How does a small helical protein cover a patch of aromatic rings without stranding the charged and polar groups among them? That is the problem posed by this site on the ribosomal silencing factor RsfS from Desulfobulbaceae bacterium A2. All structures and binding effects here come from computation, and none has been measured.

The target: MPPPGPPAPDPRQDSAALARLCVQAGEDAKALDCCILDLRGLVWYADYFVLMSGGSTRHVQGLTEAVEKALRAHGMKPRHREGQGDGHWVLLDCEDVVVHIFYRETREFYNLDGLWHDAPRLSLTAEDAGPAGTGA

The starting binder, 89 residues long: MKMKEEYKKDLKKMLKILDKAIEEAEELLKSGKYDEKDEELQEIKDGAKELKKIISEILKKDIKITKTKFIQYQNKALSFENQLEEIIQ

Folding the sequences together gives this model.
């Protein structure tokens, strides 16, 4: 019987794992256009931005609730939440990860994807990233 | 409590970005060169003016802001600058 592999990264101690937890919660609630931007070295206040979109402002509010529920299931909650009232651009401050939940048209207008084009994209699952990555 | 010095420094940079964005959007609207973009240019100008008003008050009154508000303001200001660059190109 082979030894157990290393434990999965803990979102409370690994900001990439936290970003992926938030994306998974959004995808489970049918978020559109999910991505993770790696901002380490580009800004001083966060490691990652998680971006996702809802097709309506009500969908954005539902995505917000889904992400918060996933965080609570892991013993976490955002330090602050901004924009929840109108559902056009919700920000969740999860310390090293900042989750941006946009109404689709608002995301197109501000275009954070293009604004941060120099930021590498983190794969949405750890399996796609590969362990310890040695290859190109 | 006072606002973090890093926030204050960056908010001042945002004001400079917003002033430039307002001026540039206004000149592009007057020029007529990009009239198919008039609604977008007007939206950028109006948004930049509103954000400038908010940030100016924060700095003048030394208002404490949350990290989420700071991040939203920064990304809005940078986005207005980027959108104008894309329209010109």
């Amino acid at each position: 019987m082979p030894p157990p592999g290393p434990p999965a990264p803990d979102p409370r101690q690994d900001s990439a794992a936290l970003a992926r937890l938030c994306v998974q919660a959004g995808e489970d609630a049918k978020a559109l256009d999910c991505c993770i931007l790696d901002l380490r070295g580009l800004v001083w206040y966060a490691d990652y931005f998680v971006l996702m979109s809802g097709g309506s402002t009500r969908h954005v509010q539902g995505l917000t609730e889904a992400v918060e529920k996933a965080l609570r299931a892991h013993g976490m909650k955002p330090r602050h939440r901004e924009g929840q009232g109108d559902g056009h651009w919700v920000l969740l401050d999860c310390e090293d990860v900042v989750v941006h939940i946009f109404y689709r048209e608002t995301r197109e207008f501000y275009n954070l994807d293009g604004l941060w084009h120099d930021a590498p994209r983190l794969s949405l699952t750890a399996e796609d990233a590969g362990p310890a990555g040695t290859g190109a | 409590m006072k606002m973090k010095e890093e926030y204050k420094k960056d908010l001042k940079k945002m004001l400079k970005i917003l002033d430039k964005a307002i001026e540039e959007a206004e000149e592009l609207l007057k020029s007529g060169k990009y009239d198919e973009k008039d609604e977008e240019l007007q939206e950028i100008k109006d948004g930049a003016k509103e954000l400038k008003k908010i940030i100016s008050e924060i700095l003048k009154k030394d208002i404490k802001i949350t990290k989420t508000k700071f991040i939203q303001y920064q990304n809005k200001a940078l986005s207005f600058e980027n959108q104008l660059e894309e329209i010109i190109q």

The binder's third helix makes most of the contacts, running from the target's W44 and Y45, across a sheet bearing W89 and L91, to a helical region spanning F109 to W116. Each design mutates the working design, the best binder so far, and is compared with it.

## Design 1

How does K67M/K69Q alter the interaction? It is predicted to diminish it. Early in the third helix, the binder's K67 forms a salt bridge with the target's D93 and hydrogen-bonds to the backbone at Y45 and E95. Methionine can do neither and only rests against the target's W44 and Y45. The binder's Q69 also largely withdraws from the target's E82. Losing these lysine contacts probably outweighs a new hydrogen bond from the binder's E86 to the target's N111.

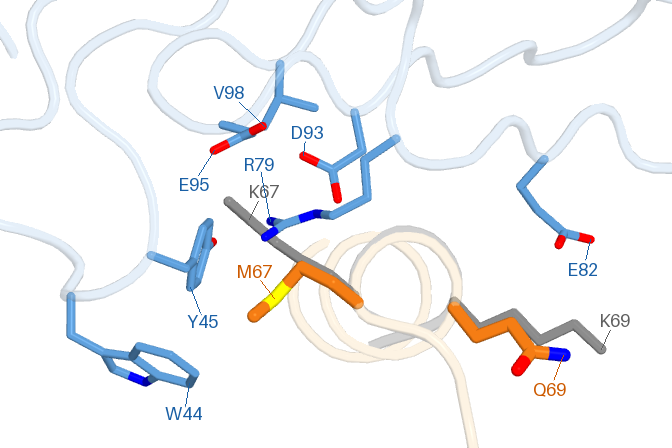
K67M/K69Q near the target's Y45, E82, D93 and E95, with old side chains gray, new ones orange and target residues blue. Here and below, any dashes link polar atoms that lie close in one sampled model; some don't hold up in repeat predictions, and the text doesn't count them.

## Design 2

Does N75L/S79A hurt binding? Yes, the model says it does. Midway along the third helix, leucine keeps asparagine's contacts with the target's W89 and L112 but loses its hydrogen bond to W116. Alanine still touches the target's Y110 but lacks the serine hydroxyl that bonded to its backbone. Either mutation could be responsible.

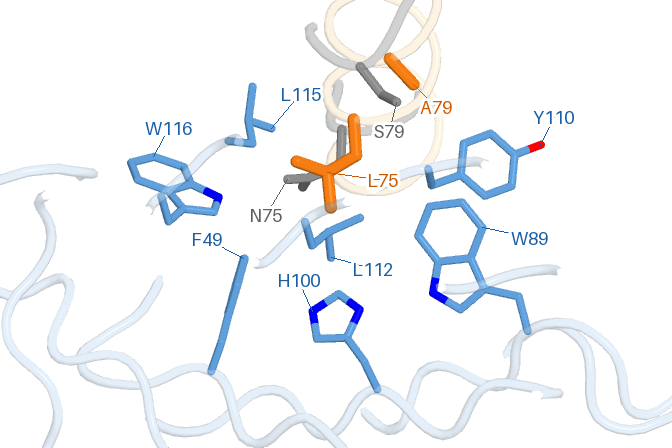
N75L/S79A among the target's W89, Y110, L112 and W116.

## Design 3

Should T68M/K76F bind worse than the working design? Yes, it is expected to bind far worse. The binder's T68 fits against the target's H80, E82, L91 and D93, while the longer methionine keeps only E82 and L91. Phenylalanine at binder position 76 retains the target's Y110 but loses W89. Contacts elsewhere vanish too, suggesting that the bulkier pair unseats the helix.

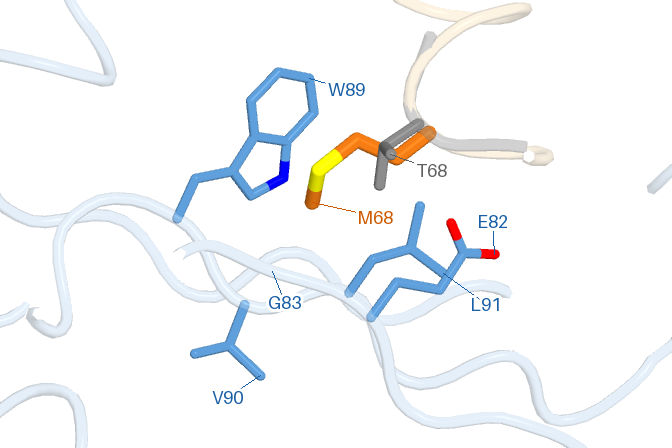
T68M near the target's E82, W89 and L91, with the old binder laid onto the new pose.

## Design 4

Does Y7M/F70Y improve binding? No, predicted binding stays about the same. The binder's first helix loosens from the target's W44: M7 only grazes the ring, and E6 and D10 let go. On the third helix, tyrosine preserves phenylalanine's packing against the target's W44 and Y45, which may be enough to hold this end.

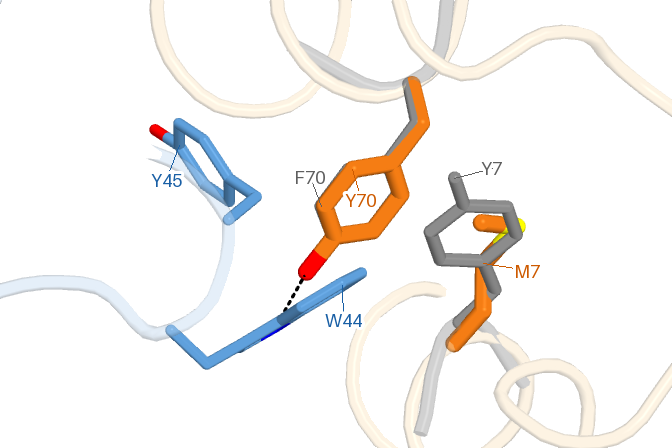
Y7M/F70Y beside the target's W44 and Y45.

## Design 5

What does I71V/Q72K do to binding? It strengthens it in the model. Both positions face the target's sheet. Valine gives up the target's V98 but keeps Y45, F49 and L91. Lysine lies along the target's W89 and L91, as glutamine did, and adds a hydrogen bond to the W89 backbone. A long carbon chain with a donor at its tip plausibly suits this spot, though valine may contribute too. This becomes the working design.

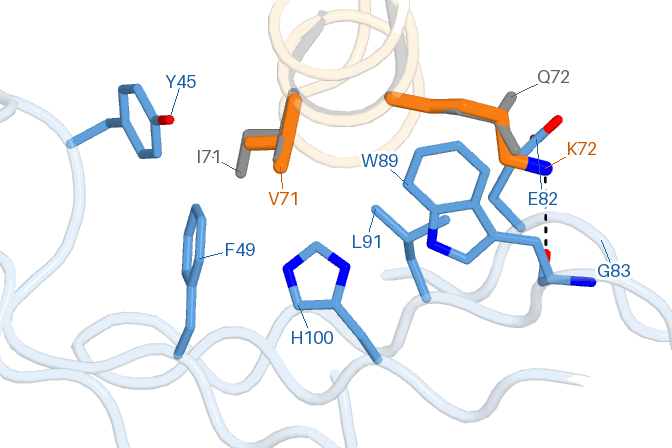
I71V/Q72K against the target's Y45, F49, W89 and L91.

## Design 6

How does S79D/F80H change the interaction? The predicted interaction is greatly diminished. Aspartate cannot donate the hydrogen bond that the binder's S79 makes to the target's Y110 backbone. The binder's F80 nestles against the target's F109 and Y110, whereas the more polar histidine finds no lasting contact. This aromatic patch seems poorly suited to the new pair.

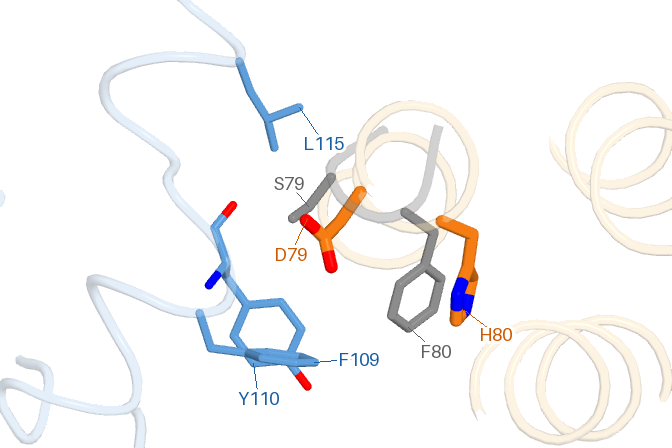
S79D/F80H beside the target's F109 and Y110.

## Design 7

Does E43R/N75S hurt binding? No, computed binding is essentially unchanged. On the second helix, arginine only brushes the target's F109, where glutamate rested. Serine at binder position 75 keeps the target's W89 and L112 without bonding to W116. That bond looks dispensable, so design 2 more likely suffered from leucine's bulk or the missing S79 hydroxyl.

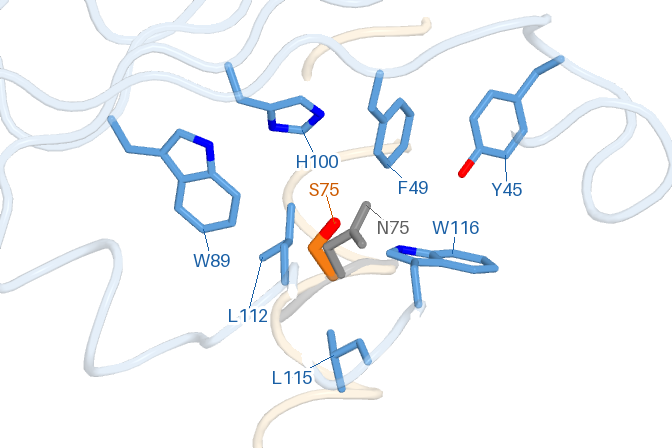
N75S among the target's W89, L112 and W116.

## Design 8

Should N82Y/Q83N bind worse than the working design? No, it is predicted to bind better. Late in the third helix, the binder's N82 hardly reaches the target. Tyrosine spans the gap, lying against the target's G114 and L115 and hydrogen-bonding to the G114 backbone. The shorter N83 keeps glutamine's bond to the target's F109 backbone and trades packing on that residue for a bond to N111. Either could explain the gain, and both join the working design.

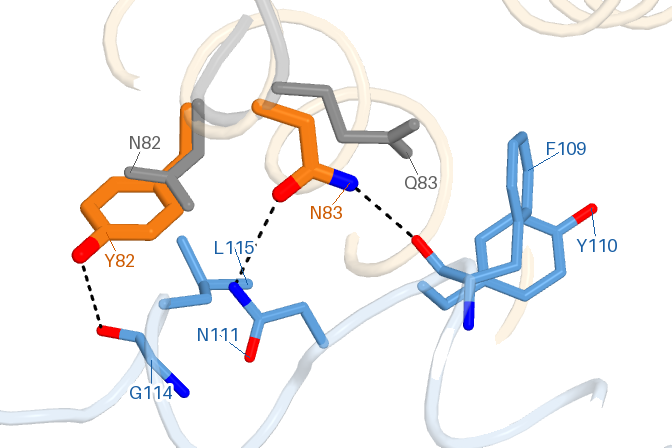
N82Y/Q83N near the target's F109, N111, G114 and L115.

## Design 9

Does E6P/K49I make the binder bind better? No, the prediction stays about level. Proline in the first helix touches the target's W44, as glutamate did. Binder position 49, on the second helix, makes no lasting target contact as lysine or isoleucine, so the interface changes little.

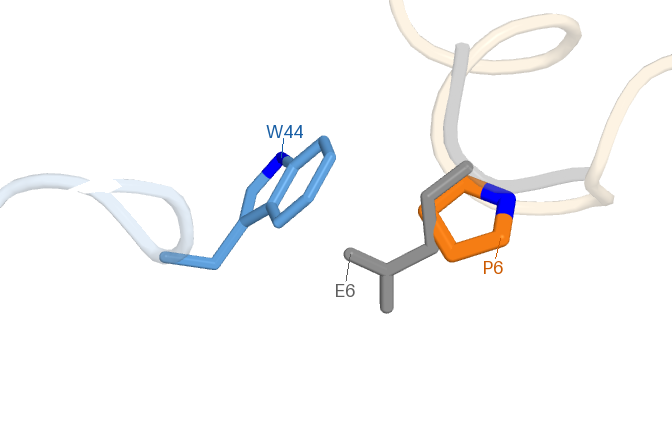
E6P beside the target's W44.

## Design 10

What does T68A/N75S do to binding? Nothing notable, according to the model. Alanine only skims the target residues that surrounded the binder's T68. Serine again loses the bond to the target's W116, along with contact to F49, but keeps W89 and L112. Both positions apparently tolerate shrinking.

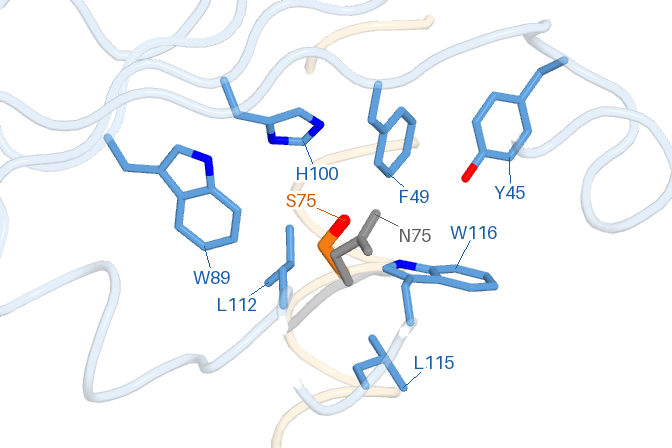
N75S near the target's F49, W89, L112 and W116.

## Design 11

How does K72V/F80M affect the interaction? It is expected to weaken it. In the working design, the binder's K72 lies against the target's E82, W89 and L91. Short, uncharged valine touches the target's Q84 and L91 instead and loses the W89 backbone bond. The binder's M80 fails to settle on the target's F109 and Y110, hinting that hydrophobicity alone cannot replace phenylalanine.

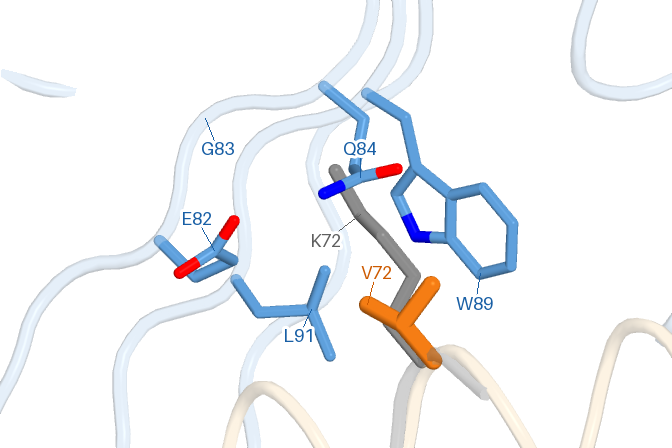
K72V near the target's E82, Q84, W89 and L91.

## Design 12

Does E43S/K76Q hurt binding? No, modelled binding barely moves. Serine on the second helix still touches the target's F109. Glutamine preserves the packing of the binder's K76 against the target's W89 and Y110 and adds a hydrogen bond to Y110. A positive charge seems unnecessary there.

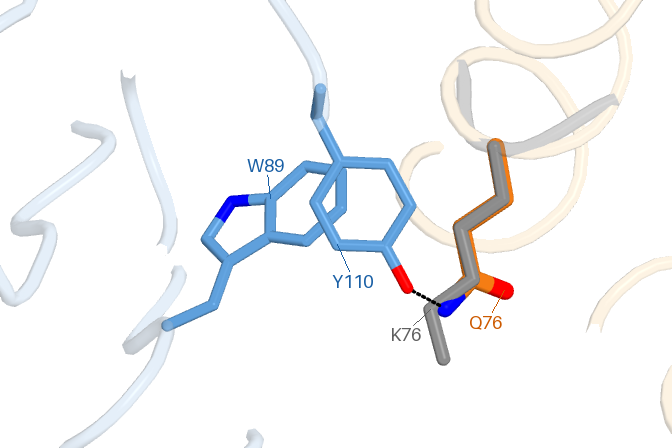
K76Q beside the target's W89 and Y110.

## Design 13

Should F70V/K76L bind worse than the working design? Yes, much worse by prediction. Valine loses the hold that the binder's F70 has on the target's W44 and Y45. Leucine keeps lysine's contacts with the target's W89 and Y110, though the binder's F80 slips off the target's F109. The missing ring is the likelier cause, but leucine may share the blame.

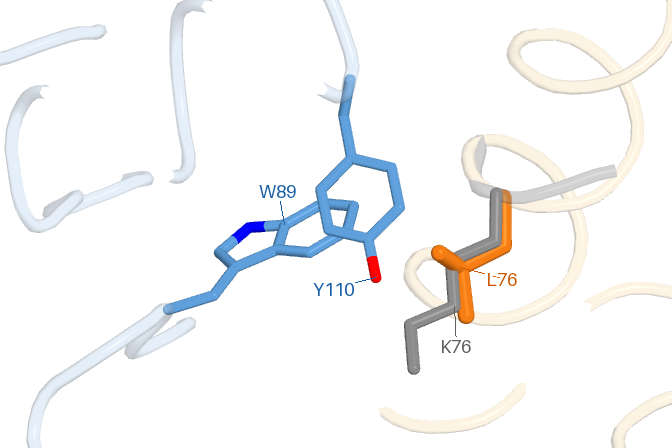
K76L beside the target's W89 and Y110.

## Design 14

Does E6K/E43P improve binding? No, it is predicted to stay about the same. The binder's K6 still touches the target's W44, and its P43 the target's F109. Tolerance of a charge reversal and a proline suggests that these contacts, from the first and second helices, are peripheral.

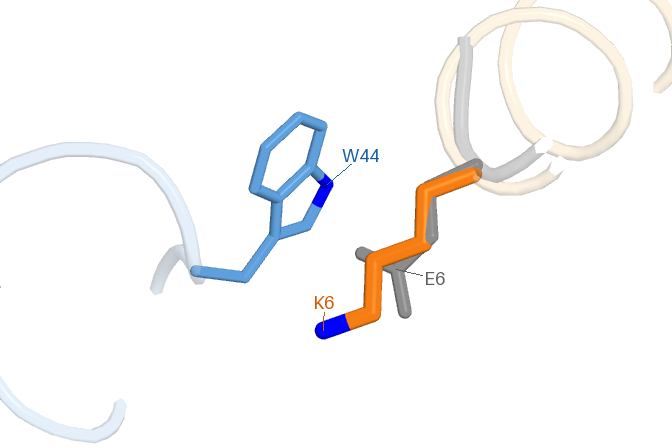
E6K beside the target's W44.

## Design 15

What does K72E/L78V do to binding? It sharply weakens predicted binding. Glutamate puts a negative charge near the target's E82 and loses both the packing and the backbone bond at W89. The binder's L78 reaches the target's L115 and W116, while the shorter valine reaches only L115. Repulsion and thinner packing probably combine.

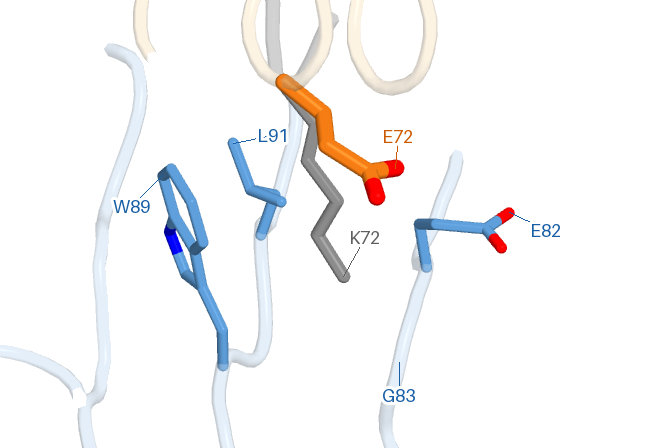
K72E near the target's E82, W89 and L91.

## Design 16

How does F70L/L78I alter the interaction? The computed interaction is diminished. Leucine at binder position 70 keeps the target's W44 but loses Y45. Isoleucine at 78 keeps the target's L115 but loses W116. Both replacements are hydrophobic, so shape and reach appear to matter.

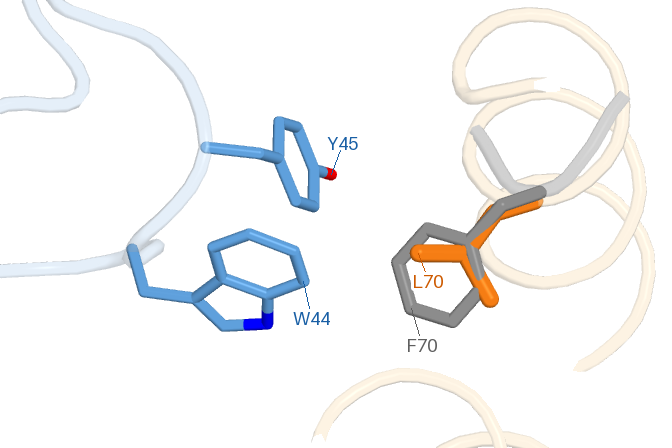
F70L beside the target's W44 and Y45.

## What this target wants

The best binder overall is design 8, which carries I71V/Q72K/N82Y/Q83N and is predicted to bind better than the start: MKMKEEYKKDLKKMLKILDKAIEEAEELLKSGKYDEKDEELQEIKDGAKELKKIISEILKKDIKITKTKFVKYQNKALSFEYNLEEIIQ

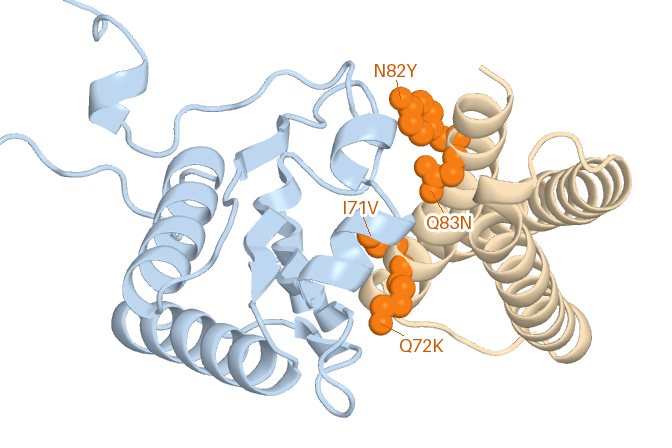
The whole final complex, with the target pale blue, the binder pale orange and side chains that differ from the start as orange spheres.

The predictions favor a third helix that covers the target's rings and hydrogen-bonds to the backbone beside them. Because mutations came in pairs, each position's share is an inference.

For packing, they favor an aromatic ring at binder position 70 against the target's W44 and Y45, valine at 71 on the sheet, leucine at 78 reaching the target's W116, and phenylalanine at 80 against its F109 and Y110. For polar contacts, they favor the binder's K67 by the target's D93, K72 by its E82 and W89, S79 at its Y110 backbone, and the Y82/N83 pair by its G114 and N111.

Binder positions 68 and 75 accept small side chains, 76 accepts lysine or glutamine, and 6, 7, 43 and 49 look permissive. The predictions argue against acids at 72 or 79, smaller aliphatic residues at 70, beta-branched ones at 78, and replacing the third helix's polar contacts with purely hydrophobic side chains.